Mutating a nanobody against a Bacillota deacetylase

The target is 1D-myo-inositol 2-acetamido-2-deoxy-alpha-D-glucopyranoside deacetylase from Bacillota, possibly one domain of it: MRKRISRRLMAERKILRAISPAVESICRPPKLDSIKRALFIQPHPDDNQIAAGGTIAKLVASGVEVFELTVLDDRYTDLSYSGEGYTVRQKEALAAQECLGMKNAGFLGFGDRTPASAREISVAIVKVLREIKPDAVFTADPNLENECHEDHIKVADAVKYAVLDATFNFYPEYIDGKPRQDTWKVGTIAFYYTDKANTVVDISEYEELKMQAIGCHRSQMVPGFKELIKLLAQQFAAETLYESVEVFRVISAFHTHCFNLPVG

The starting binder is a nanobody (VHH): QVQLQESGGGLVQPGGSLRLSCAASGFTVKDYKMSWVRQAPGEGREWVSSIRPKSGRTFYAKSVKGRFTIARDNVKNTLYLLMDSLKSDDTAVYYCAKFDEGIDTTEISWGQGTQVTVSS

Computed backbone of the complex, before any changes:
Amino acid sequence: MRKRISRRLMAERKILRAISPAVESICRPPKLDSIKRALFIQPHPDDNQIAAGGTIAKLVASGVEVFELTVLDDRYTDLSYSGEGYTVRQKEALAAQECLGMKNAGFLGFGDRTPASAREISVAIVKVLREIKPDAVFTADPNLENECHEDHIKVADAVKYAVLDATFNFYPEYIDGKPRQDTWKVGTIAFYYTDKANTVVDISEYEELKMQAIGCHRSQMVPGFKELIKLLAQQFAAETLYESVEVFRVISAFHTHCFNLPVG
Amino acid sequence: QVQLQESGGGLVQPGGSLRLSCAASGFTVKDYKMSWVRQAPGEGREWVSSIRPKSGRTFYAKSVKGRFTIARDNVKNTLYLLMDSLKSDDTAVYYCAKFDEGIDTTEISWGQGTQVTVSS
């Protein structure tokens, strides 16, 4: 079934190319090469480095401004529960940011297992989107079928909603009874932790820097963990011409509302 | 204009050795990721080995690790593949490839290929 469906959709893509280059361009995932400012929004400290540390390093090496926003904290395991200073995991995230050349976009401070809704979380994310004004947002895929960590799903949904909602001049509310002037449209959204990847990034030259950045999360390190992540990136590369890759599902602003991508 | 010309292929018995060369022009070999890729009859292209730009770190497919060596000569602007302990499964056309990479886009420049036949 998968091969038959893929061949059918490849034939459809060939037809689209023959009809119009402009139509073809909106039927393909946007290319990451045009990104000038990226915001990586992670559920927990370390998710961005584990899922996309090679891509982050590659973007920075190409002159892209790369920001990191962290949504959840680990307040149950930190001595600094009063909100003063950084938690252990937040300090580790800042070290990983420095290792990769990222800029900090903040820590939203929602606790693990937060009762806050995805809508409540999305309001905070919209504020950051309007302040940072990224061309592209990277986050976890809200539709990963095997994901059992509710916090990952909830944060991913909140990011998805925020990307659309940041364009609305009434959201979350008017300022002084007037439509907002600070709306922002994110052009590209890339999902990591996805089983529906449509985009491959060669990270072979950045694999060591990725592992160094993951290692900054010292409280999360167990024997063999970095080697496992390295082997997974190599496994995703198995049918490519690369040694190590990261994969994403990438969509554009056109596809954020009502319209799906053709496969491929 | 980028040009890649492979040479050094031929017929060899199992256990034998060959050295492939890839003469490059129009670019500096050390500034780009360079790879050897092979294609057996009726098969897709299979990655064999790569050398990273600048640092020169090398990588090998599991099927050739310990038997093949990728090298570059930055003075002659030439890429090499030294193949030892050749097996019949190594029979293929071997291509030199230059990778010109964006973030998620790759433009690959291919040579014409050189035939390696390991027969017994």

The site on the target combines an acidic stretch (Asp202, Glu205, Glu208), a loop bearing Leu241, Tyr242 and Glu243, and a mixed patch around Lys31, Leu32, Asp33, Lys58 and Leu59. The nanobody's CDR1 and CDR2 loops face the acids, while CDR3 spans the mixed patch and reaches Leu241 and Tyr242. Numbering is sequential along each chain and follows no antibody scheme. Nothing here was measured: all structures and outcomes are computational predictions.

1. What does Gly102Ala/Asp104Gly do in CDR3? The backbone of Gly102 hydrogen-bonds to target Lys58. Asp104 rests against target Lys31, Leu32 and Thr199 and bonds to the Leu32 backbone, close to the like-charged Asp33. Result: The variant ranks far worse than the start. It has no reliable pose. Lost contacts or altered loop flexibility could be responsible, but the mutations cannot be separated.

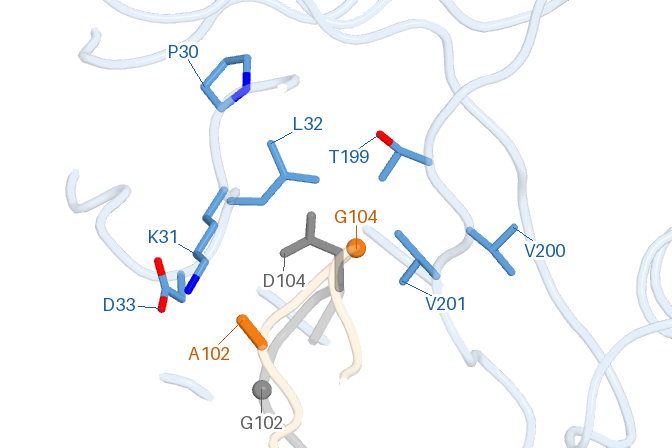
Gly102Ala/Asp104Gly near target Lys31, Leu32, Asp33 and Thr199, with old side chains gray, new ones orange and target residues blue. Throughout, dashed lines are the polar contacts of just the one model drawn; the discussion ignores those that don't recur across predictions.

2. How does the more polar pair Phe99Gln/Gly102Glu fare? Phe99 lies against target Leu241 and Tyr242, and Gly102 makes its backbone bond to Lys58. Result: The pair is predicted to diminish binding. The nanobody cannot be placed with confidence. Both variants so far replace Gly102, though losing a hydrophobic ring is also a plausible cause.

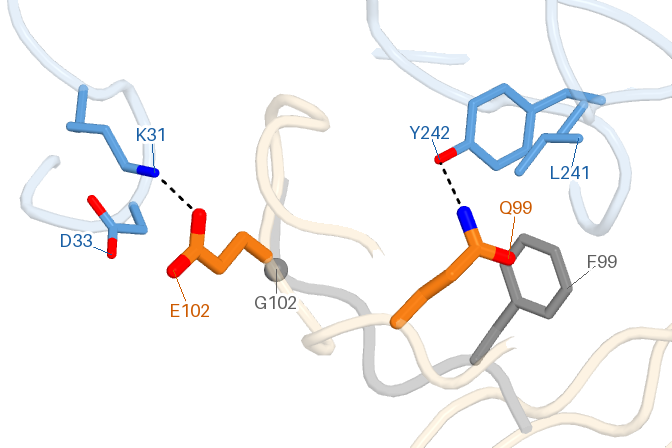
Phe99Gln/Gly102Glu with target Lys31, Asp33, Leu241 and Tyr242.

3. Does Thr58Ile in CDR2 matter? The binder's Thr58 makes no consistent contact with the target. Result: The mutation is predicted to be neutral, so the start remains the running best. Isoleucine also stays off the target, although binder Arg52 gains a salt bridge to Asp202.

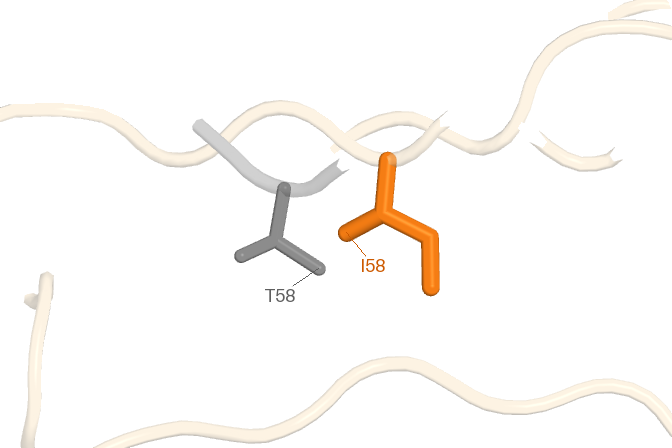
Thr58Ile, with no target residue near enough to draw.

4. What happens with Thr105Arg? This CDR3 threonine touches target Lys31 and hydrogen-bonds to Asp33. Result: The variant ranks about the same and is not kept. Arg105 forms a salt bridge with Asp33, perhaps an even trade for the old contacts. Elsewhere, binder Arg52 takes over the Asp202 salt bridge from binder Lys33, which bonds to the backbone of target Leu241.

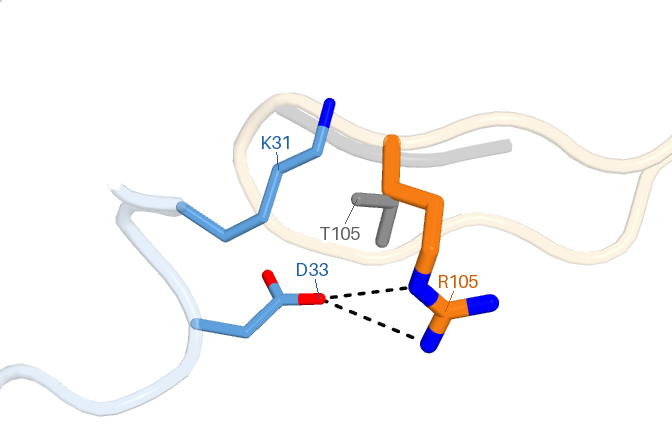
Thr105Arg beside target Lys31 and Asp33.

5. What follows from Lys33Asn in CDR1? The binder's lysine forms a salt bridge with target Asp202. Result: The mutation is expected to enhance affinity, and the variant becomes the running best. Asn33 has no lasting target contact, but binder Arg52 now pairs with Asp202 and hydrogen-bonds to Ser204, while binder Glu101 pairs with target Lys58. Giving up one salt bridge may let neighboring charges find better partners.

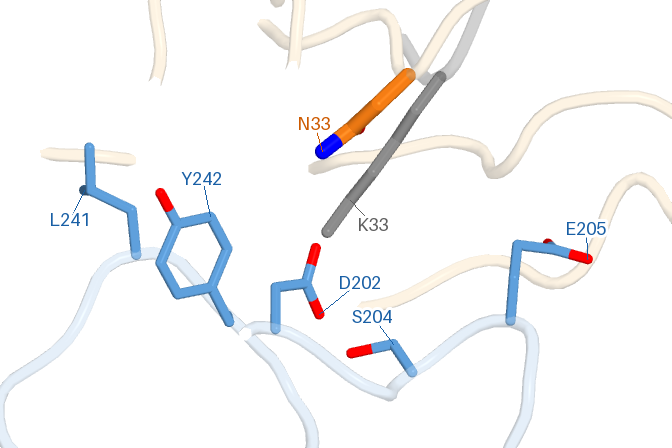
Lys33Asn with target Asp202, Ser204, Glu205, Leu241 and Tyr242.

6. How does CDR2 respond to Pro53Tyr/Phe59Lys? Pro53 only grazes target Glu205, and Phe59 leans on Glu243. Result: The predicted effect is negative. The pose shifts, with Tyr53 against Glu205 and Lys59 bonding to the backbone of target Thr240 and Tyr242. Binder Arg52 gains a salt bridge to Glu205 but loses its Ser204 bond, and Glu101 loses its bridge to target Lys58. These losses may outweigh the gains.

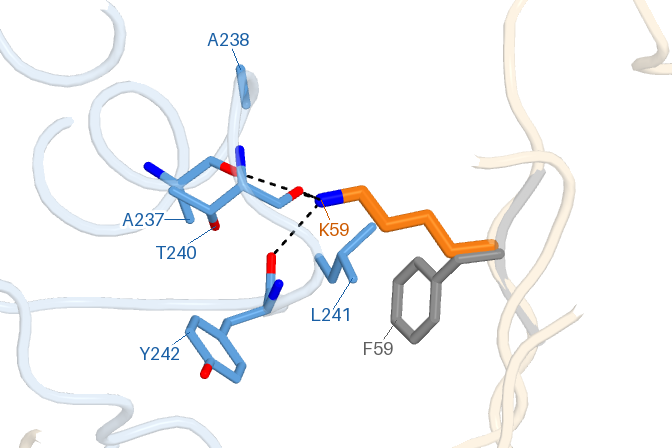
Phe59Lys near target Thr240, Leu241 and Tyr242, with the old binder laid onto the new pose.

7. What does shortening a side chain with Arg52Ser do? Arg52 bridges to target Asp202, bonds to Ser204 and lies against Glu205. Result: The mutation is expected to reduce affinity sharply. No dependable pose emerges. Serine is probably too short to engage all three partners.

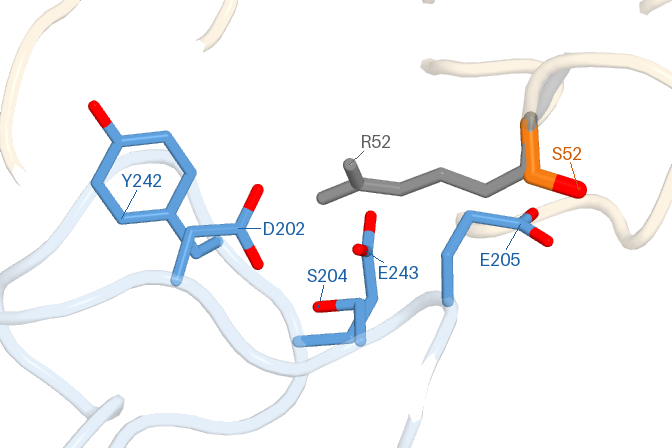
Arg52Ser laid onto the earlier pose, by target Asp202, Ser204 and Glu205.

8. What about two rings, Ser50Tyr/Arg52His? Ser50 has no regular target partner, whereas Arg52 engages Asp202, Ser204 and Glu205. Result: This variant ranks far worse than the running best. Its placement is uncertain. Histidine may lack the reach of arginine, or Tyr50 may crowd the interface.

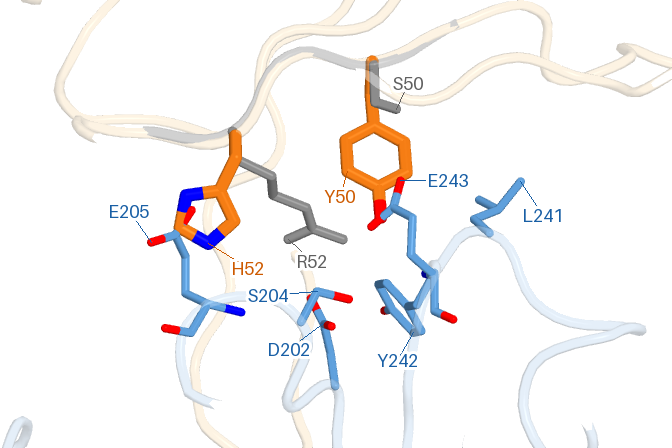
Ser50Tyr/Arg52His laid onto the earlier pose, by target Asp202, Ser204, Glu205 and Tyr242.

9. Does Thr105His change anything? In the running best, Thr105 touches target Lys31 and Asp33 and hydrogen-bonds to the latter. Result: Predicted binding is essentially unchanged, and threonine stays. His105 also touches and bonds to Asp33, suggesting that quite different hydrogen-bond donors can serve here.

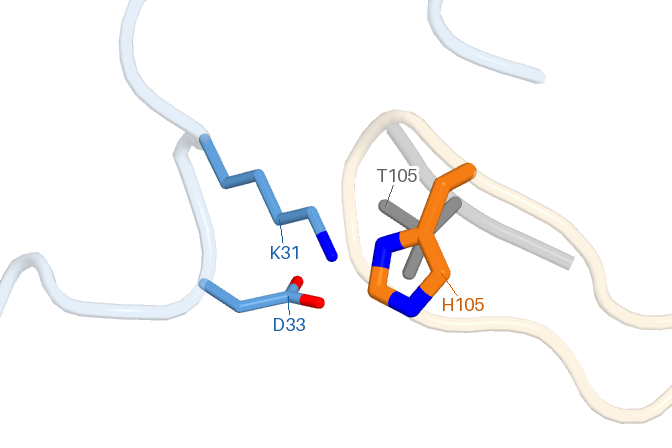
Thr105His next to target Lys31 and Asp33.

10. What if Thr105Gly removes that side chain? The same contacts with target Lys31 and Asp33 are involved. Result: The mutation is predicted to be strongly deleterious. The complex has no convincing pose. Unlike threonine, arginine and histidine, glycine offers Asp33 no side-chain partner, and it may also loosen the loop.

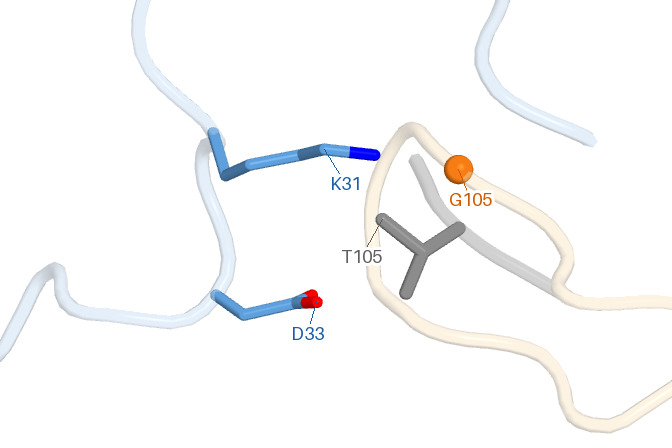
Thr105Gly with target Lys31 and Asp33.

11. How does Thr58Ile fare with Lys33Asn in place? Binder Thr58 still has no steady partner on the target. Result: This time it is predicted to boost binding, and it joins Lys33Asn in the running best. Ile58 makes no consistent contact either, so the contacts do not explain the gain. The contrast with variant 3 suggests that its effect depends on the surrounding sequence.

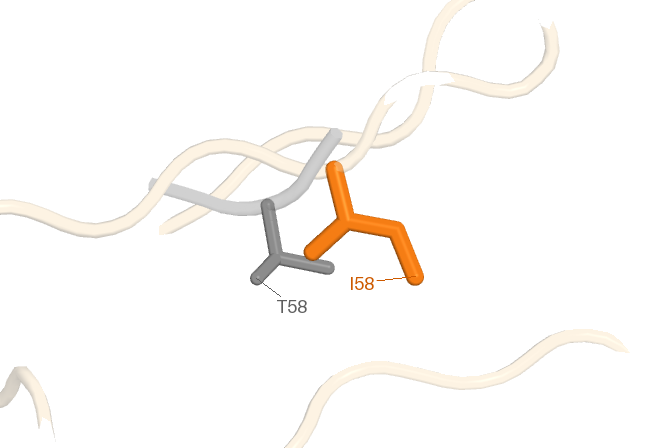
Thr58Ile, with no target residue within drawing range.

12. What does Asp104Tyr do? Asp104 sits near the like charge of target Asp33, touches Lys31, Leu32 and Thr199, and bonds to the Leu32 backbone. Result: The predicted effect is strongly negative. No pose can be trusted. A bulky ring may not fit this spot, whatever is gained by removing the repulsion.

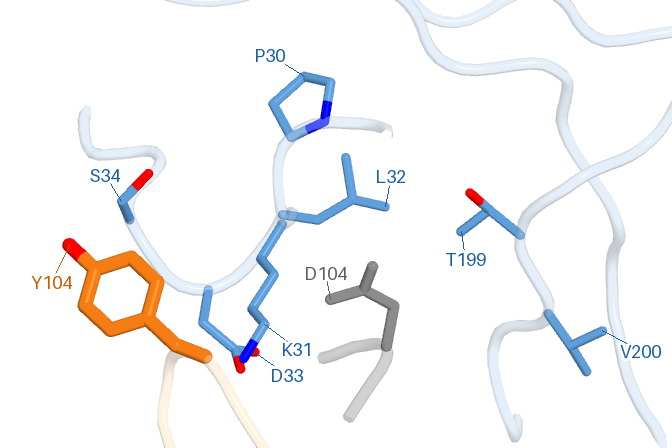
Asp104Tyr laid onto the earlier pose, among target Lys31, Leu32, Asp33 and Thr199.

13. Does Lys54His in CDR2 make a difference? Lys54 holds no persistent contact with the target. Result: The variant ranks worse. His54 merely brushes target Glu205, which explains little. The lysine may contribute a longer-range attraction to the acidic stretch.

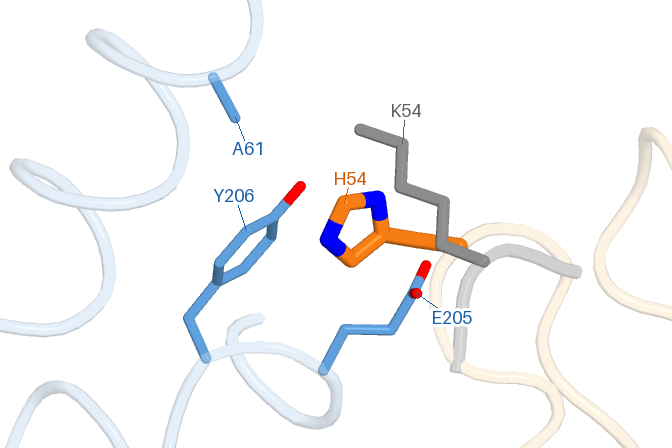
Lys54His near target Ala61, Glu205 and Tyr206.

14. What comes of Glu101His in CDR3? Glu101 forms a salt bridge with target Lys58 but lies near the negative Asp202. Result: The mutation is predicted to diminish binding greatly. His101 finds no stable partner. Binder Ile103 and Thr105 also stop packing against target Asp33, and binder Ser55 loses a hydrogen bond to Glu205. The salt bridge may help seat the wider interface.

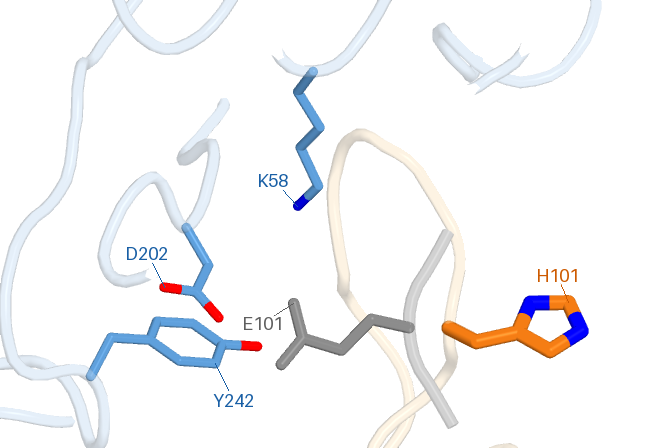
Glu101His with target Lys58, Asp202 and Tyr242.

15. How do two serines, Arg52Ser/Asp104Ser, compare? Arg52 engages target Asp202, Ser204 and Glu205, while Asp104 meets Lys31, Leu32 and Thr199. Result: The pair ranks far worse than the running best. Ser104 keeps the Leu32 contacts and adds hydrogen bonds to Asp33, but Ser52 retains only Glu205, and binder Trp47 loses contact with Glu243. Given variant 7, Arg52Ser could account for the drop, leaving the effect of Asp104Ser unknown.

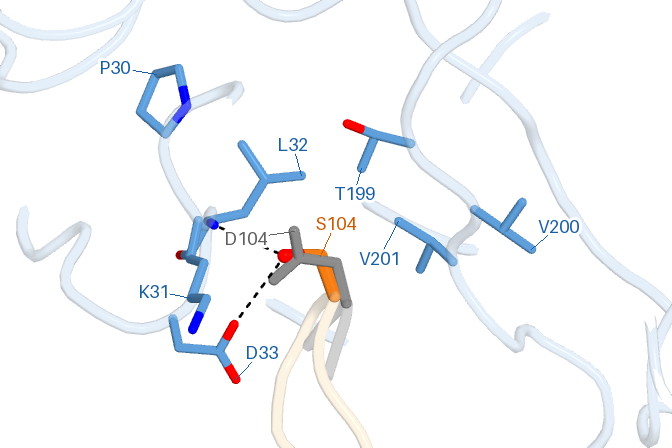
Asp104Ser among target Lys31, Leu32, Asp33 and Thr199.

16. What about a hydrophobic replacement, Glu101Ile? The glutamate again starts out paired with target Lys58 and close to Asp202. Result: Isoleucine is expected to reduce affinity substantially. The nanobody's position is left unresolved. As with histidine, losing the Lys58 salt bridge seems to cost more than relief from Asp202 returns.

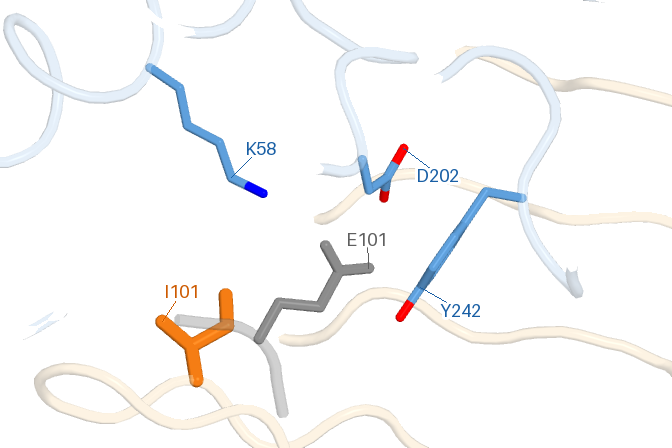
Glu101Ile laid onto the earlier pose, by target Lys58, Asp202 and Tyr242.

17. What does Arg52Tyr/Arg57Lys do? Arg52 contacts target Asp202, Ser204 and Glu205, and Arg57 forms a salt bridge with Glu208. Result: The pair is predicted to be strongly beneficial and enters the running best. Tyr52 hydrogen-bonds to Asp202 and lies across Asp202, Ser204 and Glu205. Lys57 bonds to the Glu205 backbone, and binder Trp47 gains contact with target Tyr242. Tyrosine may combine sufficient reach with broader packing, but neither mutation is tested alone.

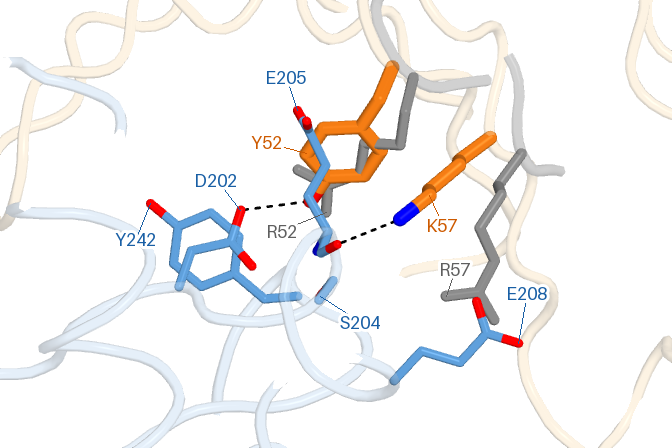
Arg52Tyr/Arg57Lys with target Asp202, Ser204, Glu205 and Glu208.

The best design overall carries Lys33Asn/Arg52Tyr/Arg57Lys/Thr58Ile, ranks far better than the start and has a confidently predicted interface. Its sequence is: QVQLQESGGGLVQPGGSLRLSCAASGFTVKDYNMSWVRQAPGEGREWVSSIYPKSGKIFYAKSVKGRFTIARDNVKNTLYLLMDSLKSDDTAVYYCAKFDEGIDTTEISWGQGTQVTVSS

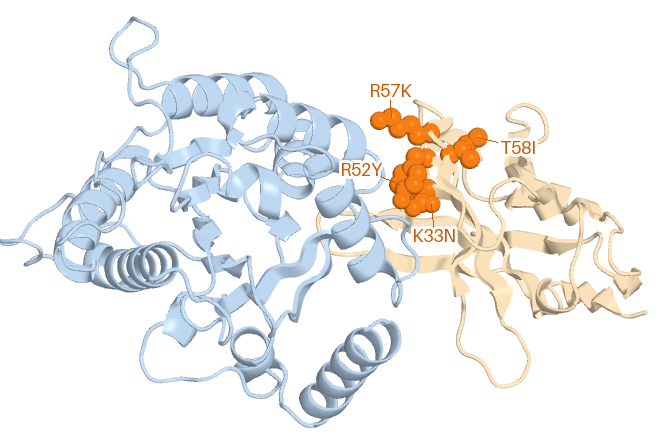
The final complex, with the target pale blue, the binder pale orange and side chains that differ from the start as orange spheres.

So what does this target want from a binder? At the acidic stretch, the predictions favor a long hydrogen-bonding side chain at binder position 52 that reaches target Asp202 and Ser204. It need not be charged: arginine serves, and tyrosine together with Lys57 ranks best. They also prefer asparagine to lysine at binder position 33, isoleucine at 58 once that change is made, and lysine to histidine at 54.

In CDR3, the predictions favor Glu101 to pair with target Lys58, the compact Asp104 against Leu32, and a hydrogen-bond donor at 105 for Asp33. Binder Gly102 and Ile103 supply backbone bonds, with Ile103 nestled against target Leu32 and Leu59. Binder Val37, Trp47, Phe99 and Trp110 form a hydrophobic cover for target Leu241, though none is tested individually. The changes to avoid, on these predictions, are serine at 52, histidine or isoleucine at 101, tyrosine at 104 and glycine at 105.